Target: Primosomal protein N C-terminal domain-containing protein, from an Acidobacteriota bacterium.

Target sequence: MHYPPSTALANVIAQHAKLEEAARVATEIGKFLERLDAPEQRIKVLGPTPAPLARIEGRYRIQFLLKSISRARLHEVLRRLADECDRQGIPPQSVMIDMDPVSIM

Starting nanobody binder, numbered sequentially along the chain: QVQLVESGGGLVQVGGSLRLSCVVSGSVSDLNYIGWYRQAPGKRREMVADILHGGFIIYAGSVKGRFTISRDNAKKTSYLQMNNVKPEDTGVYYCRLNLERDYWGQGTQVTVSS

Backbone model:
Amino acid sequence: MHYPPSTALANVIAQHAKLEEAARVATEIGKFLERLDAPEQRIKVLGPTPAPLARIEGRYRIQFLLKSISRARLHEVLRRLADECDRQGIPPQSVMIDMDPVSIM
Amino acid sequence: QVQLVESGGGLVQVGGSLRLSCVVSGSVSDLNYIGWYRQAPGKRREMVADILHGGFIIYAGSVKGRFTISRDNAKKTSYLQMNNVKPEDTGVYYCRLNLERDYWGQGTQVTVSS
Repeated sequence: MHYPPSTALANVIAQHAKLEEAARVATEIGKFLERLDAPEQRIKVLGPTPAPLARIEGRYRIQFLLKSISRARLHEVLRRLADECDRQGIPPQSVMIDMDPVSIM
Repeated sequence: QVQLVESGGGLVQVGGSLRLSCVVSGSVSDLNYIGWYRQAPGKRREMVADILHGGFIIYAGSVKGRFTISRDNAKKTSYLQMNNVKPEDTGVYYCRLNLERDYWGQGTQVTVSS
């Protein structure tokens, strides 16, 4: 049995009680991710897609999954994402971020 | 001179709760980019939770839903509320403040026993 190499994951979820607002947040996240130099950053982006539990506690959820062989690089990208979200006036409640999620939802 | 001091570590039973504190001293106006990391013996230091600019928070997936990071800028203190602890949560917990460079506390030991 081979132990797999360490791959870092980040789950980024745009969420809001109103679908159009969740979609707006997801659009801003998507624009940021498209502006990254993905090959040089060594980040693979999957999504946007409705999260597996698309509504939790009355919120619509739209998911991005980020993959990288560099945990430090992934963390740096997430810091830059937070800076952009703040600049765009997106409140922190509208964006959920977890590193190496146990459950991809 | 910026200094960070963690406290609140100790022995806790599986399923229990513990609250860690990190007091920051020195010329610091707010606690943007304050976070908590942990290290078990023989393992690398890993991020547990990080508060980013604008109040956005990153959690390690292994602690999401169980741990809560917070801060009180007036007291220059960050808290890590650890609920429903598991044996894999055992380790030395460090707070980190990222200003012009990284500032680290000395660490506080958390030991989860059955």

Every structure and outcome here is a computed prediction, and none rests on a binding measurement.

## Variant 1

The binder's F56, in CDR2, rests against target A82, C85, D86, I90, P91, P92 and V95, while its N98, in CDR3, hydrogen-bonds to target R79. What does F56Y + N98L do?

Result: By the model, this variant is less likely to bind than the start, which remains the running best. Y56 gains hydrogen bonds to the backbone of target C85, D86 and I90, but L98 only leans on R79. Losing that polar partner may contribute, though the two mutations cannot be separated.

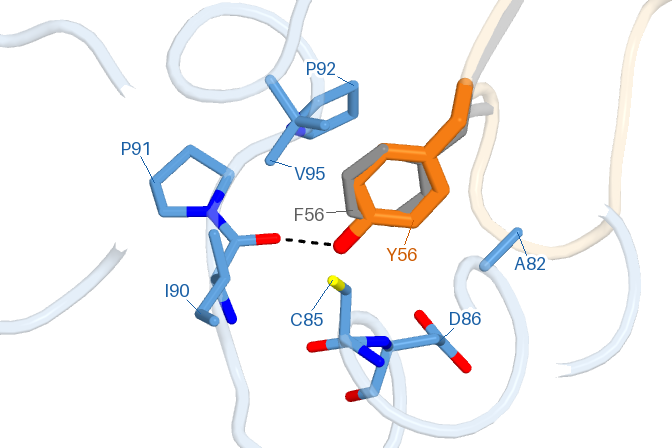
F56Y beside target C85, D86 and I90, with the old side chain gray, the new one orange and target residues blue. The close-ups each come from a single predicted structure, whose polar contacts are dashed; the text counts only contacts that most of the models share.

## Variant 2

In CDR1, binder Y33 lies against target R79 and hydrogen-bonds to target D83. With F56 on its largely nonpolar patch, how does Y33V + F56I fare?

Result: It is much less likely to bind, by the model. V33 makes no steady contact, I56 reaches target I97 but leaves D86, I90 and P91, and binder N98 loses its bond to R79. The smaller side chains probably cover too little surface.

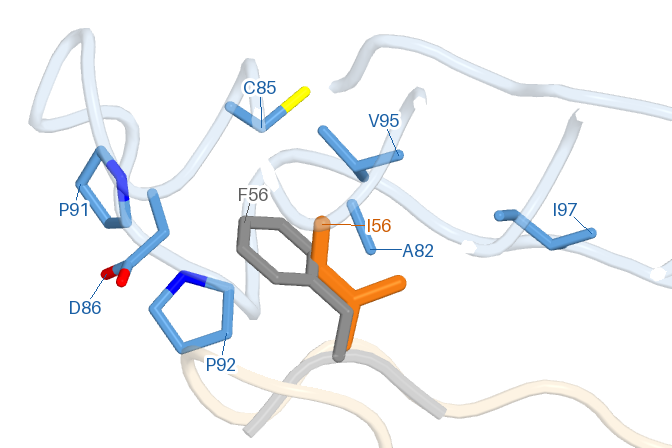
F56I near target A82, P92, V95 and I97.

## Variant 3

Binder D50 hydrogen-bonds to target H75, and binder I57 grazes target I97. What follows from D50R + I57Y?

Result: The model finds binding far less likely and cannot place the variant reliably. Arginine may suit the neighborhood of target H75 and R79 poorly, but the tyrosine could also be responsible.

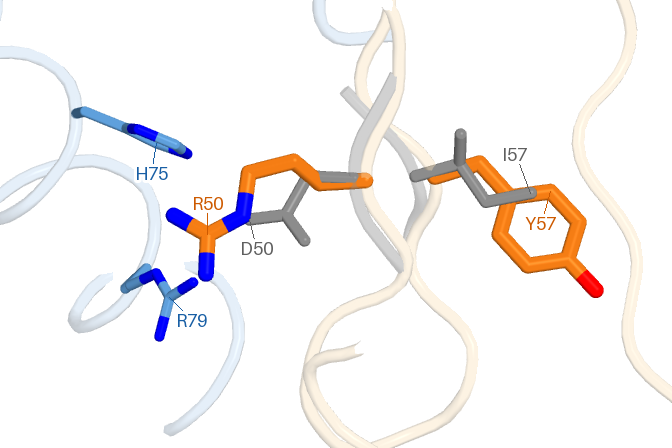
D50R + I57Y overlaid on the earlier design's pose, with target H75 and R79.

## Variant 4

Binder G55 only brushes target P92, and binder R96 sits near target R79, another positive charge. How does G55L + R96Y compare with the running best?

Result: The modelled chance of binding drops sharply, with no dependable pose. Any relief of repulsion may be outweighed by losing a glycine, which allows tight backbone turns.

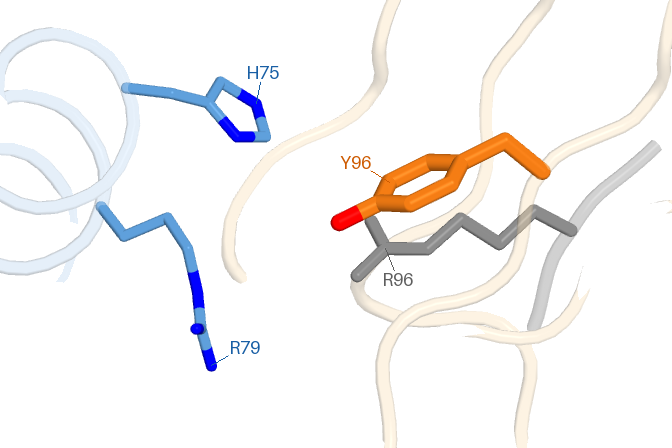
R96Y with target H75 and R79.

## Variant 5

F56Y + I57L changes the binder's ring beside target C85 and P92, along with the neighbor that skims target I97. What happens?

Result: Binding is less likely, by the model. Y56 forms its backbone hydrogen bonds again, L57 stays marginal, and binder H53 shifts its hydrogen bond from target D86 to D83. These contacts do not clearly explain the decline.

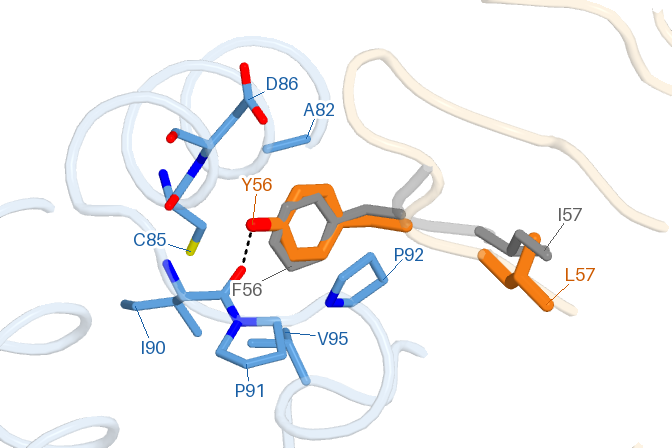
F56Y + I57L near target C85, D86, I90 and P92.

## Variant 6

Binder F56 covers the patch around target A82 and V95, and binder R96 faces the like charge of target R79. What is the effect of F56L + R96P?

Result: The variant is far less likely to bind in the model, and its placement is uncertain. Leucine offers less surface than the ring, and proline could distort the base of CDR3.

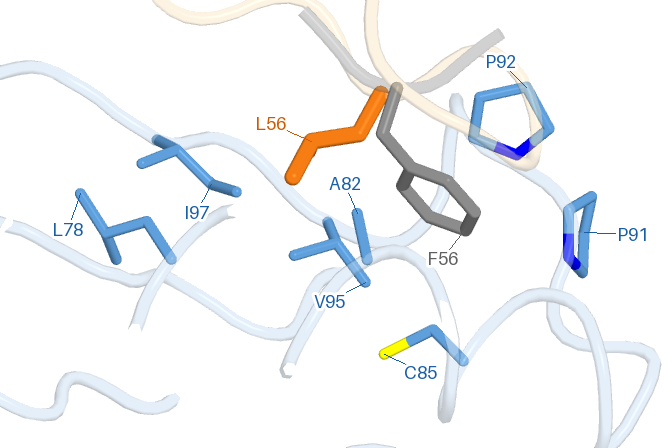
F56L superimposed on the earlier design's pose, near target A82, P92 and V95.

## Variant 7

The backbone of binder Y59 hydrogen-bonds to that of target I97 and M99. What if it changes together with the ring over target V95, in F56L + Y59L?

Result: Predicted binding becomes much less likely, and no trustworthy complex emerges. Leucine can make the same backbone bonds, so the cause may be lost ring contacts at 56 or weaker support for the strand at 59.

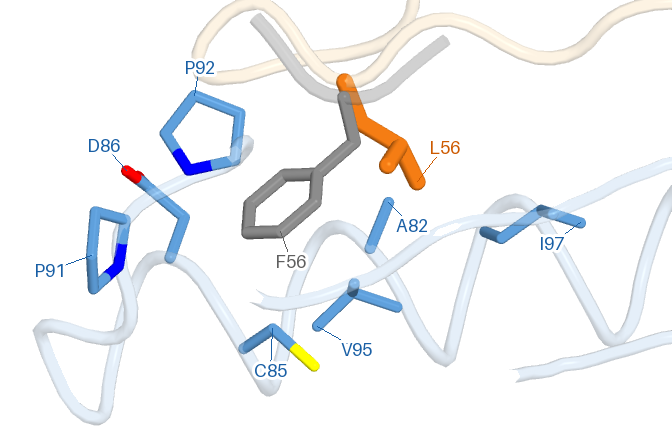
F56L placed in the earlier design's pose, with target C85, P92 and V95.

## Variant 8

Binder I58 nestles against target L78, I97 and M99. What does I58V, the removal of one carbon, do?

Result: Even this small change leaves the binder far less likely to bind, by the model, with no settled pose. Isoleucine's extra reach seems to matter in this hydrophobic site.

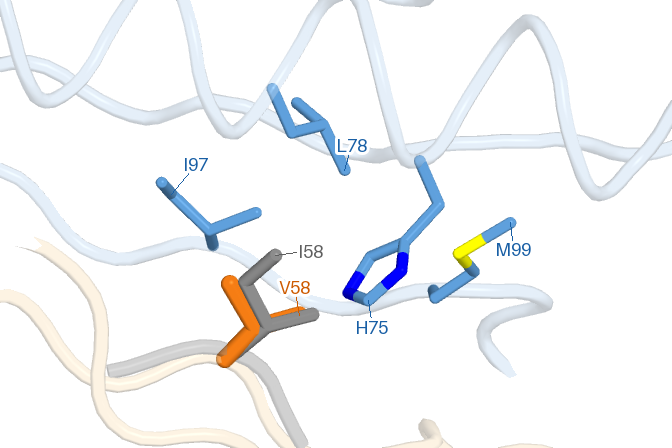
I58V beside target L78, I97 and M99.

## Variant 9

What about I58Y, which offers target L78, I97 and M99 a larger side chain than the binder's isoleucine?

Result: The model again makes binding much less likely and finds no reliable arrangement. Taken with valine, this suggests that the site needs a close match in shape.

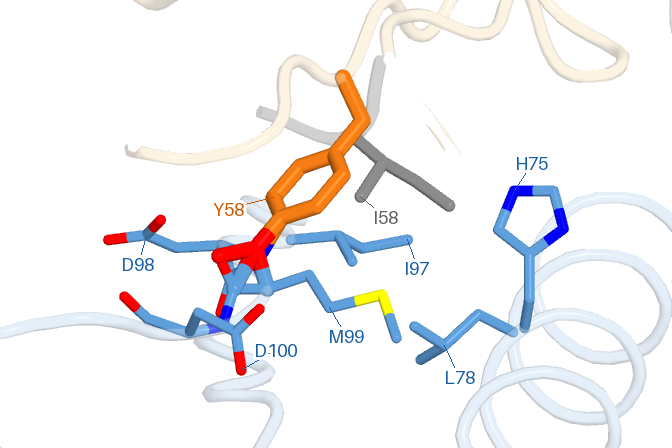
I58Y among target L78, I97, D98 and M99.

## Variant 10

Binder I57 makes only glancing contact with target I97. How does I57F fare alone?

Result: It is much less likely to bind, by the model. F57 touches I97 just as lightly, so the contacts offer no explanation. An effect on the shape of CDR2 is possible.

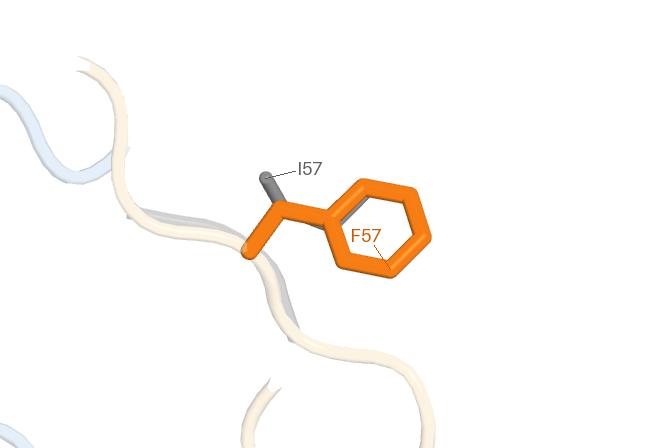
I57F, with no target residue near enough to be drawn.

## Variant 11

Binder F56 lies by target C85 and P92, and binder I58 by target L78, I97 and M99. What comes of F56Y + I58V?

Result: The predicted likelihood of binding falls steeply. Y56 makes its backbone bonds, but V58 keeps only I97. Binder L52 picks up L78, while binder K64 leaves target M96. The thinner hydrophobic contact at 58 is a likely cause, since I58V also fares badly alone.

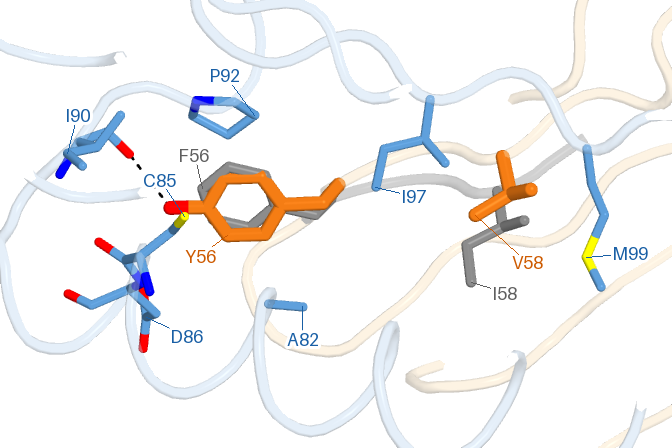
F56Y + I58V with target C85, D86, I97 and M99.

## Variant 12

Binder H53, in CDR2, touches and hydrogen-bonds to target D86. What does H53R do?

Result: This variant is more likely to bind, by the model, and replaces the start as the running best. R53 lies against target D83 and D86 and forms a salt bridge with D83, while binder R96 is no longer close to target R79. A long, dependably positive side chain probably suits this acidic stretch of helix better than histidine.

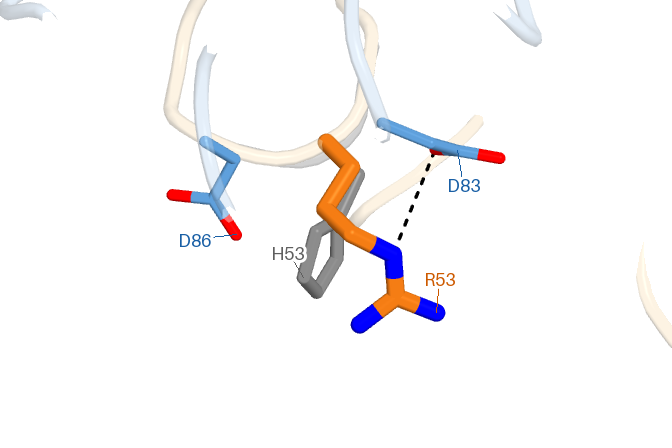
H53R with target D83 and D86.

## Variant 13

With H53R carried forward, binder G54 skims target D86 and P92, and binder I58 meets target L78, I97 and M99. How does G54K + I58K compare?

Result: The model rates it far less likely to bind than the running best and gives no firm pose. Burying a charge at 58 is probably costly, and the lost glycine may add strain.

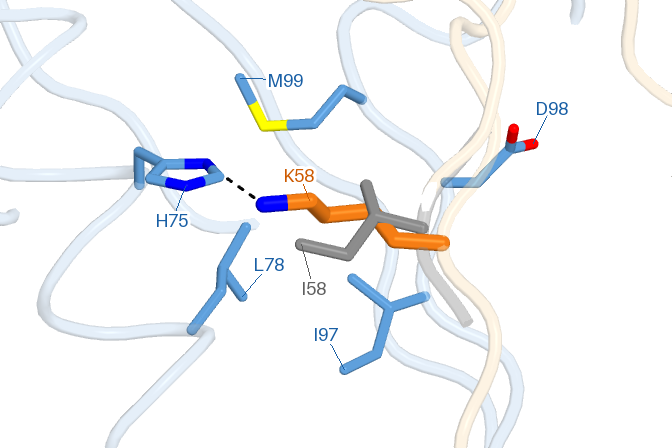
I58K near target L78, I97 and M99.

## Variant 14

Binder D50 hydrogen-bonds to target H75, and binder F56 spans the patch around target P92. What is the outcome of D50T + F56L?

Result: Binding is much less likely in the model, which cannot seat the variant convincingly. Threonine may miss H75 and leucine may underfill the patch, but neither is tested alone.

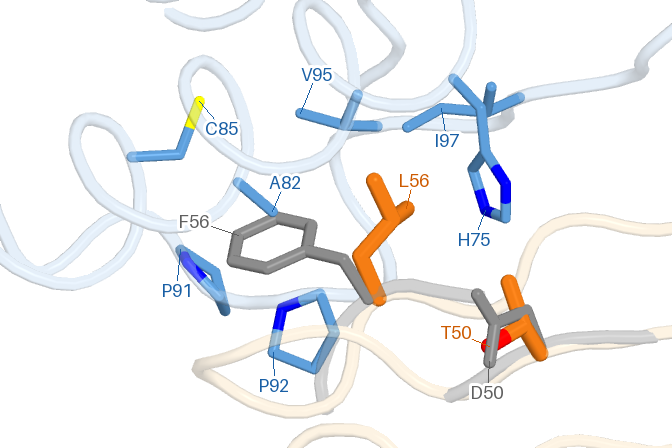
D50T + F56L laid over the earlier design's pose, with target H75, A82 and P92.

## Variant 15

F56L + I58V shrinks the binder side chains that meet target V95 and L78, respectively. How does the model respond?

Result: It predicts a far lower chance of binding and leaves the pose unresolved. I58V is damaging by itself in the starting design, so this says little about leucine at 56.

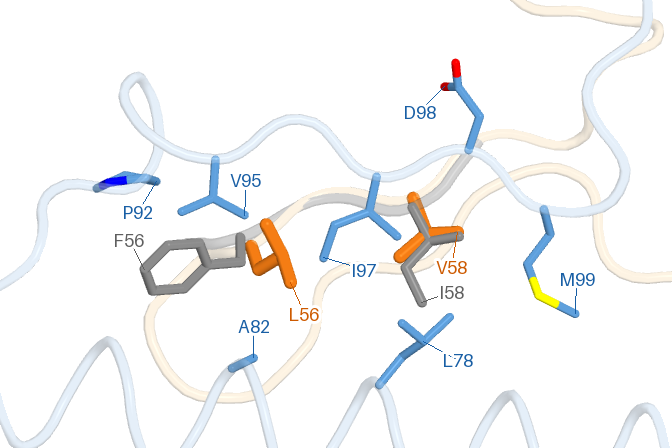
F56L + I58V mapped onto the earlier design's pose, near target L78, V95, I97 and M99.

## Variant 16

Binder G55 and I57 lightly touch target P92 and I97, respectively. What do the two rings of G55Y + I57Y bring?

Result: By the model, they make the variant much less likely to bind, with no clear placement. Bulk here may disturb CDR2, in keeping with I57F.

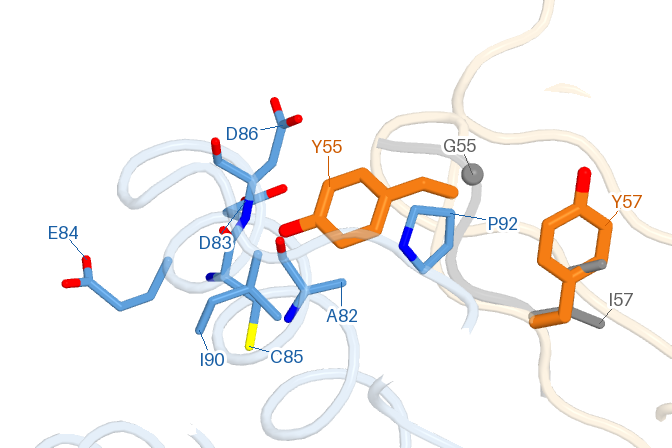
G55Y + I57Y set in the earlier design's pose, with target D86, I90 and P92.

## Variant 17

Binder G54 brushes target D86 and P92, both of which binder F56 also contacts. What does G54A + F56V do?

Result: Modelled binding is far less likely, and the position of the binder is uncertain. Valine probably covers little of the patch, and even alanine might strain the turn.

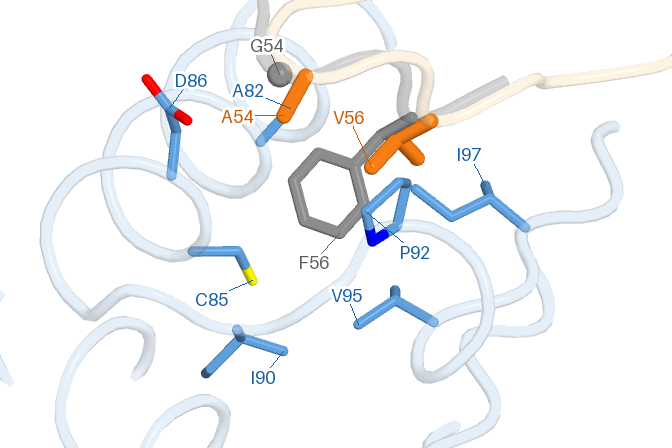
G54A + F56V near target A82, D86, P92 and V95.

## Variant 18

Binder G54 sits at the edge of target D86, and binder Y59 pairs its backbone with target I97 and M99. How does G54Y + Y59H fare?

Result: The model judges it much less likely to bind and yields no credible pose. Either the turn or the strand pairing could be disturbed.

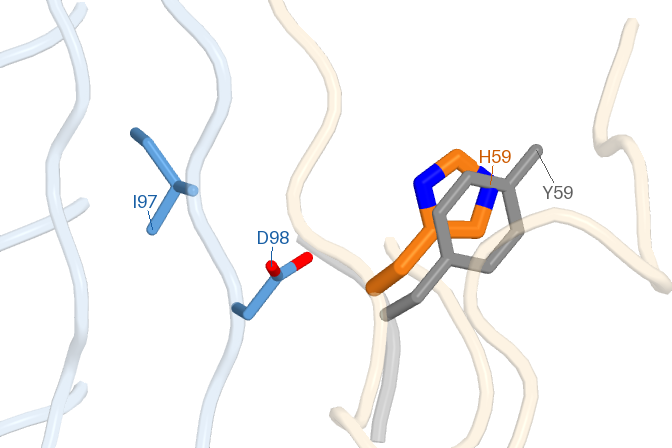
Y59H beside target I97 and D98.

## Variant 19

In the running best, binder Y33 touches target R79 and hydrogen-bonds to target D83, while binder F56 covers the patch around target C85. What does Y33E + F56Y do?

Result: The variant is more likely to bind, by the model, and becomes the running best. E33 forms a salt bridge with R79, and Y56 bonds to the backbone of target C85, D86 and I90. Binder R53 loses its contact with D86, binder N98 loses its bond to R79, and binder R96 is near R79 again. The new charge pair plausibly helps, especially as earlier F56Y variants lost ground, but neither mutation is isolated.

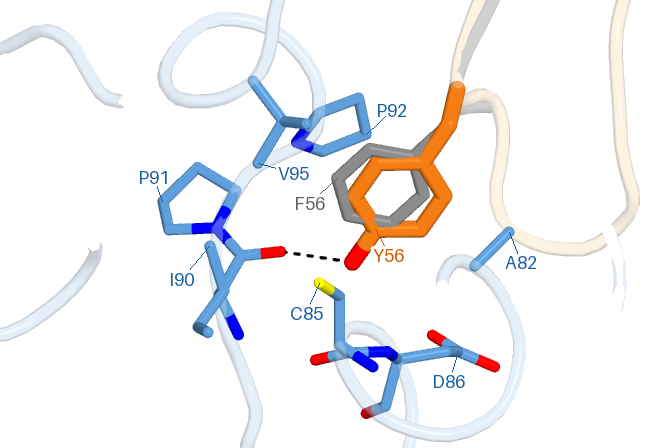
F56Y with target C85, D86, I90 and P92.

## What this target wants

The best design overall carries Y33E + H53R + F56Y. By the model, it is far more likely to bind than the start, and its interface is predicted with confidence.

Final sequence: QVQLVESGGGLVQVGGSLRLSCVVSGSVSDLNEIGWYRQAPGKRREMVADILRGGYIIYAGSVKGRFTISRDNAKKTSYLQMNNVKPEDTGVYYCRLNLERDYWGQGTQVTVSS

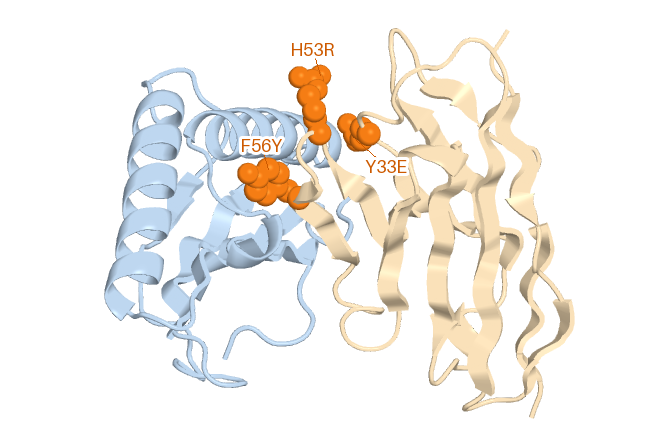
The whole final complex, with the target pale blue, the binder pale orange and side chains that differ from the start as orange spheres.

The predictions favor a binder whose CDR2 carries most of the interface. Position 58 is best left as isoleucine, against target L78, I97 and M99, since both valine and tyrosine are costly on their own. Position 56 appears to need an aromatic ring over target A82, C85, P92 and V95, although its aliphatic replacements all come paired with other mutations. Tyrosine adds hydrogen bonds there, but is not shown to beat phenylalanine.

Around this core, the predictions favor complementary charges: arginine at binder 53 for target D83 and, less certainly, glutamate at binder 33 for target R79. The best design also keeps binder D50 bonded to target H75, binder K64 paired with target D98, and binder L52 and M47 against target L78 and M99, respectively. Backbone hydrogen bonds from binder Y59 and G61 tie it to the target strand at I97 and M99.

The predictions argue against resizing binder position 58, removing the ring at 56 or adding one at 57. Replacing binder G54 or G55 also looks risky, though only paired mutations test this. A residue that hardly touches the target may still be needed to shape the binder.